Student: The target is a DUF2529 domain-containing protein from Bacillaceae, with this sequence: MFKIFSTQLNGYFTRISQNEEANIEDSARLLAQAMIGDGTIYLHGTKEMEGVVCEALYGAEPLKNAKRLFEGEAKANVTSADRVLLISRSSTDEEIISLAKNFQEEGNFIVGISALQEGEQSLEQFTDVHIDTKLLKALIPDDDGSRYGFPSLMIALFAYHNLKFTIDEIMNEYE

The starting design is a 76-residue minibinder: MSEAEKRERREQAKQALEVIYESGLTRAELRERLLNASDDVLRRFGIDPRDRGEPEGFRALGMPDPEFHRALIAER

Computed backbone of the complex, before any changes:
């Protein structure tokens, strides 16, 4: 069990490192421009993706210029100097899609992090760049042919850390 | 938004950042350029000249518009 989980999880980290590098770079460039102008990177994660927001705001190495998109029910006023980062487990999350559509209509730049999933609407359709976390199936087979172990937050955090390292690398060029 | 429109927006934003990078200017030097920019340059891009030295004015350096950054860098 532990060995299966670790092997499968490392497989996702490898695929993201190999297949999402361009999307992570494009995302980092969009977000870094807010930092050049002392703008804000507004963060919102649905359900367990709040853990990514917590890492960005309260982790050992916080994301500079980051704030929550919501304070209570009050949504921040996002300007052209700001950027939005939206995180969900699945790209079909209706709340995150609704937010992305509204920001797109306002002309704001939006980065999305989620596992791409087919549906009527998908987050990547309403973002400027999207990072695919890829997890659509539980990692560990069970005795009855079902599966369990769905570490969406662990994988999203891996994508987030690569994004942050890339942002920091970019910002060093302007120091 | 179509895939073509998304690509164009992303390319414009990337170009704005590349204009700054290719200038060789640091953030501090960009702030100095904003402080010294003419009122005409600022107004052309919708920036109130009264904001030039204020925190709100410095947020203009985050604009995803390469033409703004070219104008700012060329200003003397």
């Amino acid at each position: 069990m532990f060995k299966i989980f670790s092997t499968q999880l490392n497989g996702y980290f490898t695929r993201i490192s190999q297949n999402e590098e361009a999307n992570i770079e494009d995302s980092a460039r969009l977000l870094a421009q807010a930092m050049i102008g002392d703008g804000t990177i507004y963060l919102h994660g649905t359900k367990e993706m709040e853990g990514v927001v917590c890492e960005a705001l309260y982790g050992a190495e916080p994301l500079k210029n980051a704030k929550r998109l919501f304070e209570g029910e009050a949504k921040a006023n996002v300007t052209s100097a700001d950027r939005v980062l939206l995180i969900s487990r699945s790209s079909t999350d209706e709340e995150i899609i609704s937010l992305a559509k509204n920001f797109q209509e306002e002309g704001n730049f939006i980065v999305g992090i989620s596992a791409l999933q087919e549906g009527e609407q998908s987050l990547e359709q309403f973002t400027d760049v999207h990072i695919d976390t890829k997890l659509l199936k539980a990692l560990i087979p069970d005795d009855d042919g079902s599966r369990y172990g769905f570490p969406s937050l662990m994988i999203a955090l891996f994508a987030y850390h690569n994004l942050k390292f890339t942002i920091d690398e970019i910002m060093n060029e302007y120091e | 938004m179509s895939e073509a429109e998304k690509r164009e927006r992303r390319e414009q934003a990337k170009q704005a950042l590349e204009v700054i990078y290719e200038s060789g200017l640091t953030r501090a030097e960009l702030r100095e350029r904003l402080l010294n920019a003419s009122d005409d340059v600022l107004r052309r891009f919708g920036i109130d000249p009264r904001d030039r030295g204020e925190p709100e004015g410095f947020r203009a350096l985050g604009m995803p518009d390469p033409e703004f950054h070219r104008a700012l860098i060329a200003e003397r």

Where does it sit on the target?

Tutor: Across a helix bearing the target's Asp26, Arg29, Leu30, Gln33 and Ile36. Around it, the site takes in target loops carrying Asp38, Asp82, Phe109 and Asp128, and the end of the chain at Tyr174 and Glu175. The structures and outcomes we discuss are a model's predictions, plausible but never measured.

Student: Arg31, in the binder's second helix, forms a salt bridge with the target's Asp38. How does Arg31Met compare with the starting design in affinity?

Tutor: It is predicted to fall short, so the starting design remains the running best. The model cannot place this variant reliably, which leaves no new contacts to read. Methionine is long but uncharged, so losing the salt bridge is a likely cause.

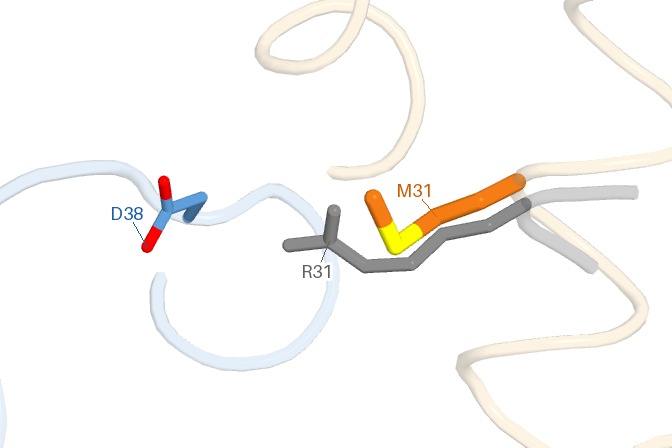
Arg31Met beside the target's Asp38, with the old side chain in gray, the new one in orange and the target in blue. The close-ups each come from a single predicted structure, whose polar contacts are dashed; some don't hold up in repeat predictions, and the text doesn't count them.

Student: Phe58, in the binder's fourth helix, only grazes the target's Gly37 and Asp38. Is the Phe58Leu variant a weaker or stronger partner?

Tutor: Weaker, the model suggests. Leucine brushes Gly37 alone, and the binder's neighboring Arg59 loses its hydrogen bond to the target's Thr79. The ring may help position that neighbor while touching little of the target itself.

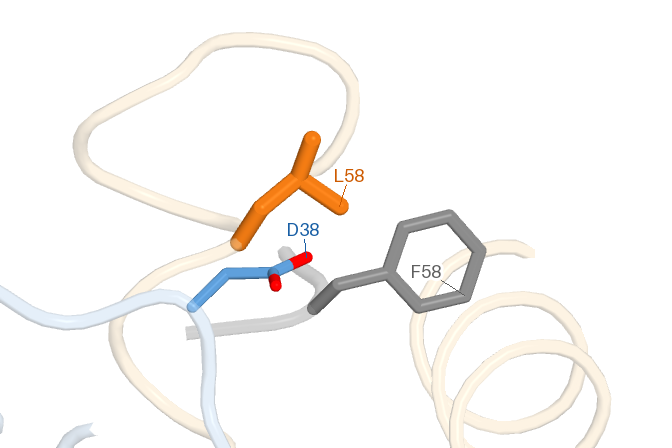
Phe58Leu, shown with the target's Asp38.

Student: In the same helix, the binder's Gly62 hydrogen-bonds through its backbone to the target's Arg83. Tell me whether Gly62Ala affects binding.

Tutor: It seems to: predicted binding improves, and this variant becomes the running best. Alanine keeps the backbone bond and rests against the target's Ala81, although the binder's Ala13 loses its packing with the target's Phe109. The added methyl probably fills a small gap, and alanine also tends to steady a helix better than glycine.

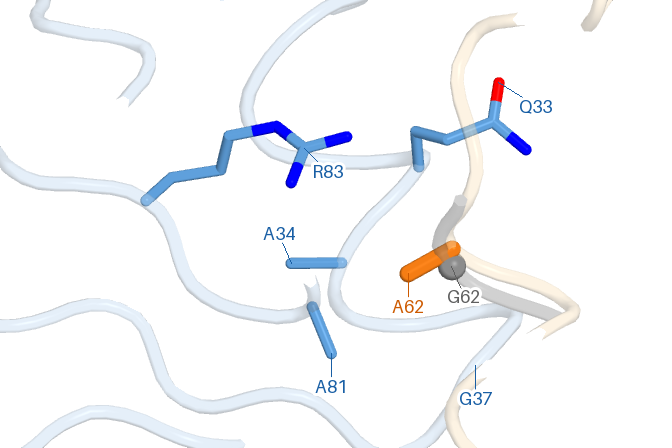
Gly62Ala among the target's Gln33, Ala34, Gly37, Ala81 and Arg83.

Student: The binder's Arg59 now forms a salt bridge with the target's Asp82, lies against its Ala81, and hydrogen-bonds to its Thr79 and the backbone of its Asp38. True or false: Arg59Gln would cost some binding.

Tutor: True, by prediction. Glutamine retains the Ala81 contact but loses the salt bridge and hydrogen bonds, and new packing between the binder's Ala62 and the target's Gln33 does not compensate. These acidic loops seem to favor arginine's charge and reach.

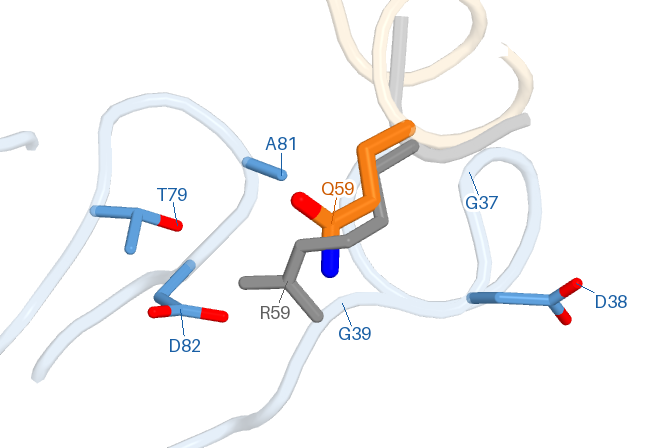
Arg59Gln with target residues including Asp38, Thr79, Ala81 and Asp82.

Student: Ile20, in the binder's first helix, leans on the target's Tyr174. Claim: Ile20Ala is a better binder than the running best. Agree or disagree?

Tutor: Disagree; it is expected to bind far worse. Alanine still meets Tyr174, and the binder's Leu30 now does too, while the binder's Lys6 loses a hydrogen bond to the backbone of the target's Thr127. A methyl presumably covers much less of the aromatic ring than isoleucine does, so a contact can survive yet be worth less.

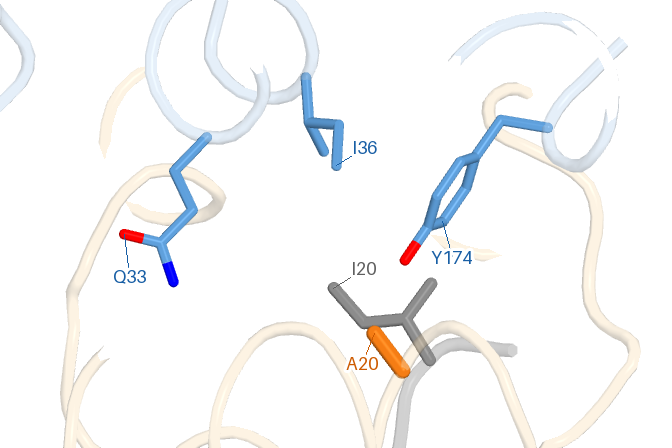
Ile20Ala with the target's Gln33, Ile36 and Tyr174.

Student: Leu61, in the binder's fourth helix, nestles against the target's Ile36 and hydrogen-bonds through its backbone to the target's Gln33. In what direction, if any, would Leu61Ser move binding?

Tutor: Sharply downward, in the model. No dependable arrangement of the complex emerges, so contacts cannot explain the drop. My inference is that a small, polar serine leaves the hydrophobic Ile36 poorly covered.

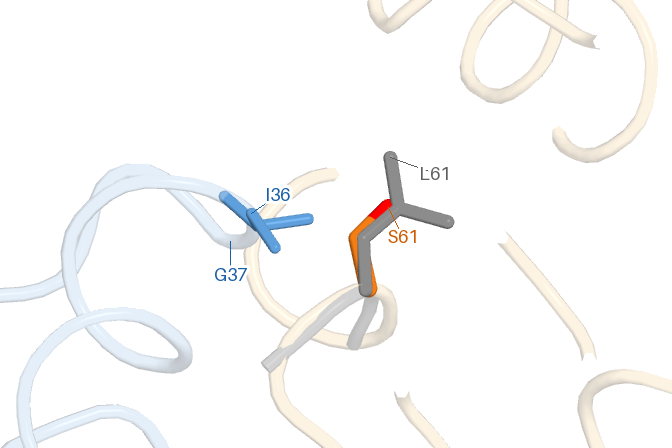
Leu61Ser beside the target's Ile36 and Gly37.

Student: Back at the binder's Arg31, with its salt bridge to the target's Asp38, how does Arg31Tyr compare with the running best?

Tutor: Its computed affinity is lower. Tyrosine only skims the target's Ile36 and Asp38, and the binder's Arg27 loses its own salt bridge to Asp38. Bulk apparently cannot replace the positive charge, and the ring may also disturb the nearby arginine.

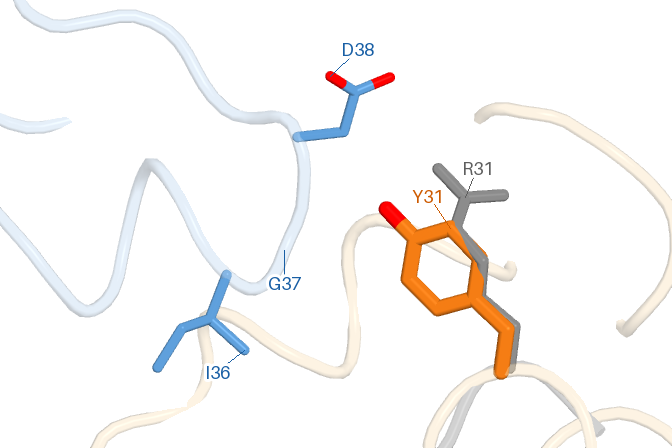
Arg31Tyr with the target's Ile36, Gly37 and Asp38.

Student: Arg9, in the binder's first helix, forms a salt bridge with the target's Asp128, lies along its Phe109 and hydrogen-bonds to the backbone of its Asn108. Does Arg9Lys make a weaker or stronger partner?

Tutor: Much weaker, according to the prediction, and the variant's placement is too uncertain to describe. Lysine keeps the charge, so charge alone seems insufficient. Arginine's flat guanidinium group can donate hydrogen bonds in several directions while resting against a ring, which lysine probably cannot reproduce here.

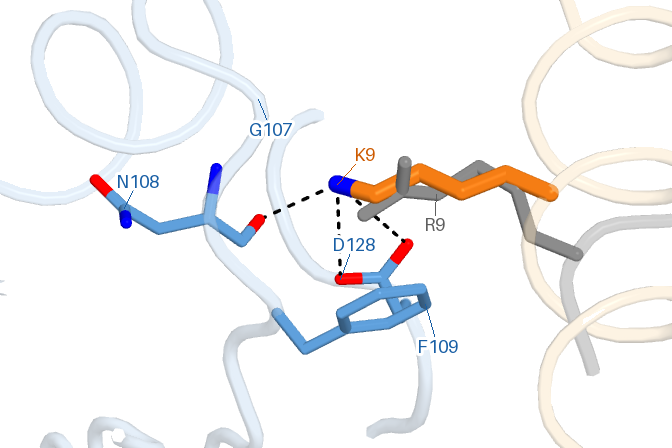
Arg9Lys among the target's Gly107, Asn108, Phe109 and Asp128.

Student: Take the binder's Arg31 again, still paired with the target's Asp38. Does Arg31Ser affect binding?

Tutor: It appears to: modelled binding weakens greatly. Serine makes no lasting contact with the target, and a new hydrogen bond from the binder's Arg9 to the backbone of the target's Gly107 does not rescue it. Methionine, tyrosine and serine all remove the charge; serine may fare worst because it also gives up the most bulk.

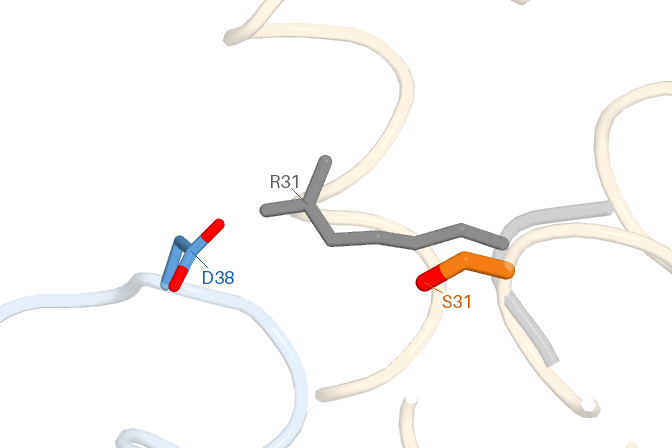
Arg31Ser, shown with the target's Asp38.

Student: Lys6, early in the binder's first helix, hydrogen-bonds to the target's backbone at Glu124 and Thr127. True or false: Lys6Leu would cost some binding.

Tutor: True, a loss is predicted. Leucine makes only glancing contact with the target's Gln104, Gln125 and Asp128. The backbone carbonyls here likely need a hydrogen-bond donor, which a hydrocarbon side chain lacks.

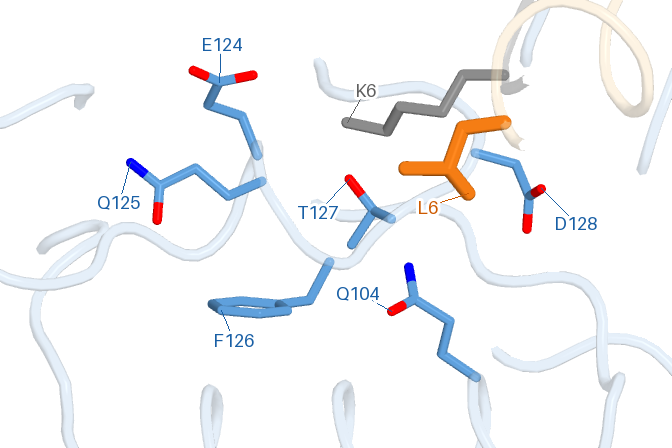
Lys6Leu with the target's Gln104 and its stretch from Glu124 to Asp128.

Student: Further along that helix, the binder's Ala13 lightly brushes the target's Leu30 and Gln33. Claim: Ala13Val binds better than the running best. Agree or disagree?

Tutor: Agree; it is predicted to bind far better, and it joins Gly62Ala in the running best. Valine fits against the target's Arg29 and Leu30, while the binder's Arg10 gains packing and a salt bridge with the target's Asp26. The branched side chain plausibly fills space that alanine leaves open, seating the helix better.

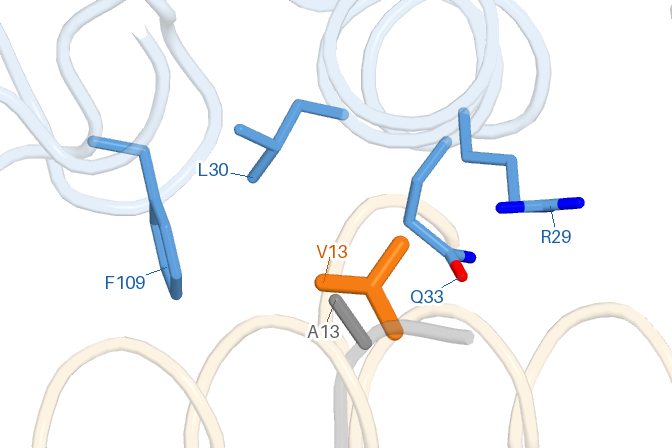
Ala13Val among the target's Arg29, Leu30, Gln33 and Phe109.

Student: Pro64, in a binder loop, sits against the target's Phe109. Which way, if any, would Pro64Phe move binding?

Tutor: Steeply downward, by prediction. Yet phenylalanine contacts the target's Gln33, Arg83 and Phe109, the binder's Val13 reaches Phe109 too, and the binder's Arg59 gains a hydrogen bond between its backbone and that of the target's Gly37. These gains do not explain the result. Perhaps the loop depends on proline's rigidity, or the larger ring fits only with strain.

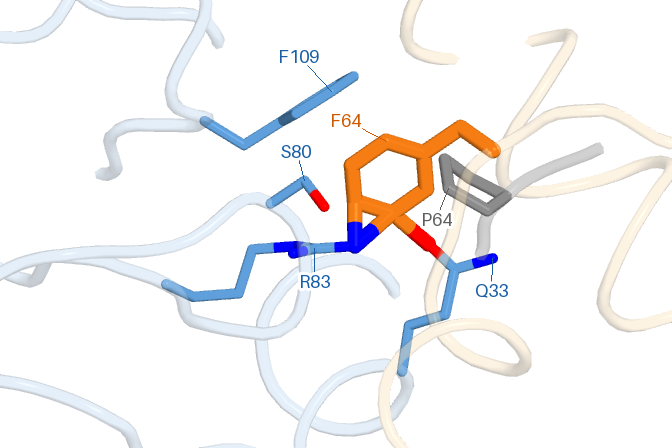
Pro64Phe with the target's Gln33, Ser80, Arg83 and Phe109.

Student: His69, in the binder's fifth helix, scarcely reaches the target's Gln33. How does His69Tyr compare with the running best in affinity?

Tutor: It comes out ahead in the model, so His69Tyr is carried forward too. Tyrosine forms a hydrogen bond with Gln33. Its longer, hydroxyl-tipped side chain probably spans a distance that histidine cannot.

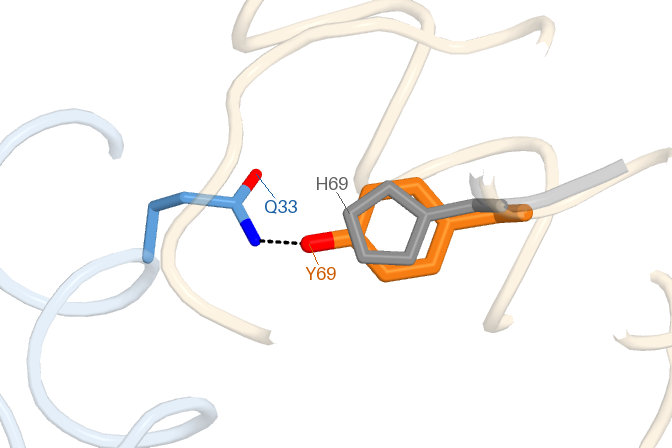
His69Tyr beside the target's Gln33.

Student: Thr26, in the loop before the binder's second helix, rests on the target's Glu175. Is Thr26Val a weaker or stronger partner?

Tutor: Far weaker, the prediction says. Valine keeps that contact and adds the target's Tyr174, so the contacts offer no explanation. A threonine just before a helix often caps it with its hydroxyl, and valine, though similar in shape, could not do that job.

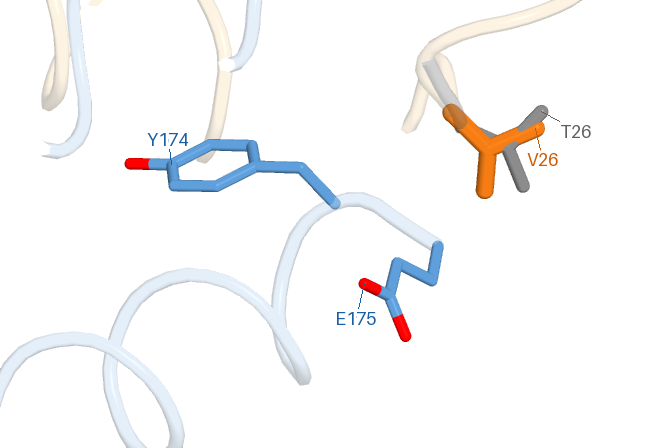
Thr26Val with the target's Tyr174 and Glu175.

Student: Next door, the binder's Arg27 forms a salt bridge with the target's Asp38, lies against its Ile36 and hydrogen-bonds to its backbone at Met35 and Ile36. It also shares a backbone-to-backbone hydrogen bond with the target's Tyr174. Tell me whether Arg27Asp affects binding.

Tutor: It seems to: predicted binding falls a long way. Of those contacts, only the Tyr174 bond survives. The binder's Thr26 also loses its packing with the target's Glu175, though the binder's Arg31 picks up a hydrogen bond to the Ile36 backbone. Aspartate is short, cannot donate arginine's hydrogen bonds and is probably repelled by Asp38.

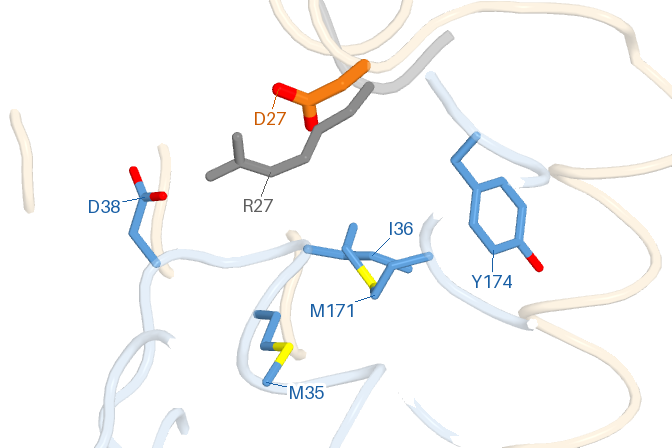
Arg27Asp among the target's Met35, Ile36, Asp38, Met171 and Tyr174.

Student: Which design is best overall?

Tutor: Gly62Ala + Ala13Val + His69Tyr. It is predicted to bind far better than the starting design, and its interface is modelled with confidence. Its sequence is: MSEAEKRERREQVKQALEVIYESGLTRAELRERLLNASDDVLRRFGIDPRDRGEPEGFRALAMPDPEFYRALIAER

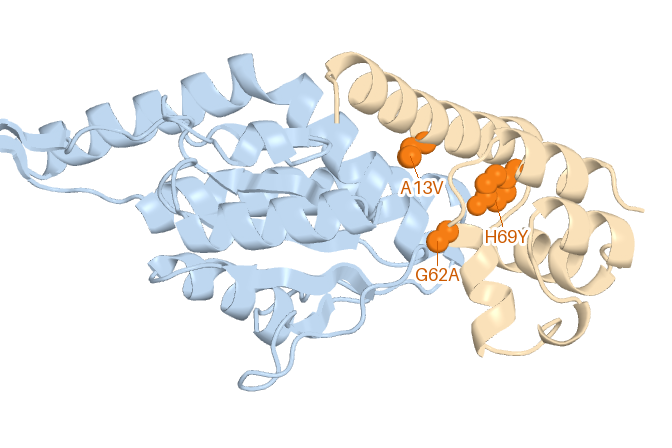
The whole final complex, with the target in pale blue, the binder in pale orange and the side chains that differ from the start as orange spheres.

Student: So what does this target want from a binder?

Tutor: The predictions favor arginines facing the target's aspartates: binder Arg9 at Asp128, Arg27 and Arg31 at Asp38, and Arg59 at Asp82. The binder's Arg10 pairs similarly with the target's Asp26, though no variant tests it. They also favor side chains long enough to make hydrogen bonds, with binder Lys6 reaching the target's backbone and Tyr69 reaching its Gln33.

For packing, they favor hydrophobic side chains of suitable size: binder Val13 against the target's Arg29 and Leu30, Ile20 against its Tyr174, Leu61 against its Ile36, and Ala62 against its Ala81. Modest enlargement helps at binder positions 13, 62 and 69, where the original residues offer little side-chain contact.

They argue against neutralizing or reversing the binder's charges at positions 6, 27, 31 and 59, putting lysine in place of Arg9, or shrinking Ile20 and Leu61. They also favor keeping the binder's Thr26, Phe58 and Pro64, which may support its own shape: a similar side chain, or one that touches more of the target, can still lower predicted binding.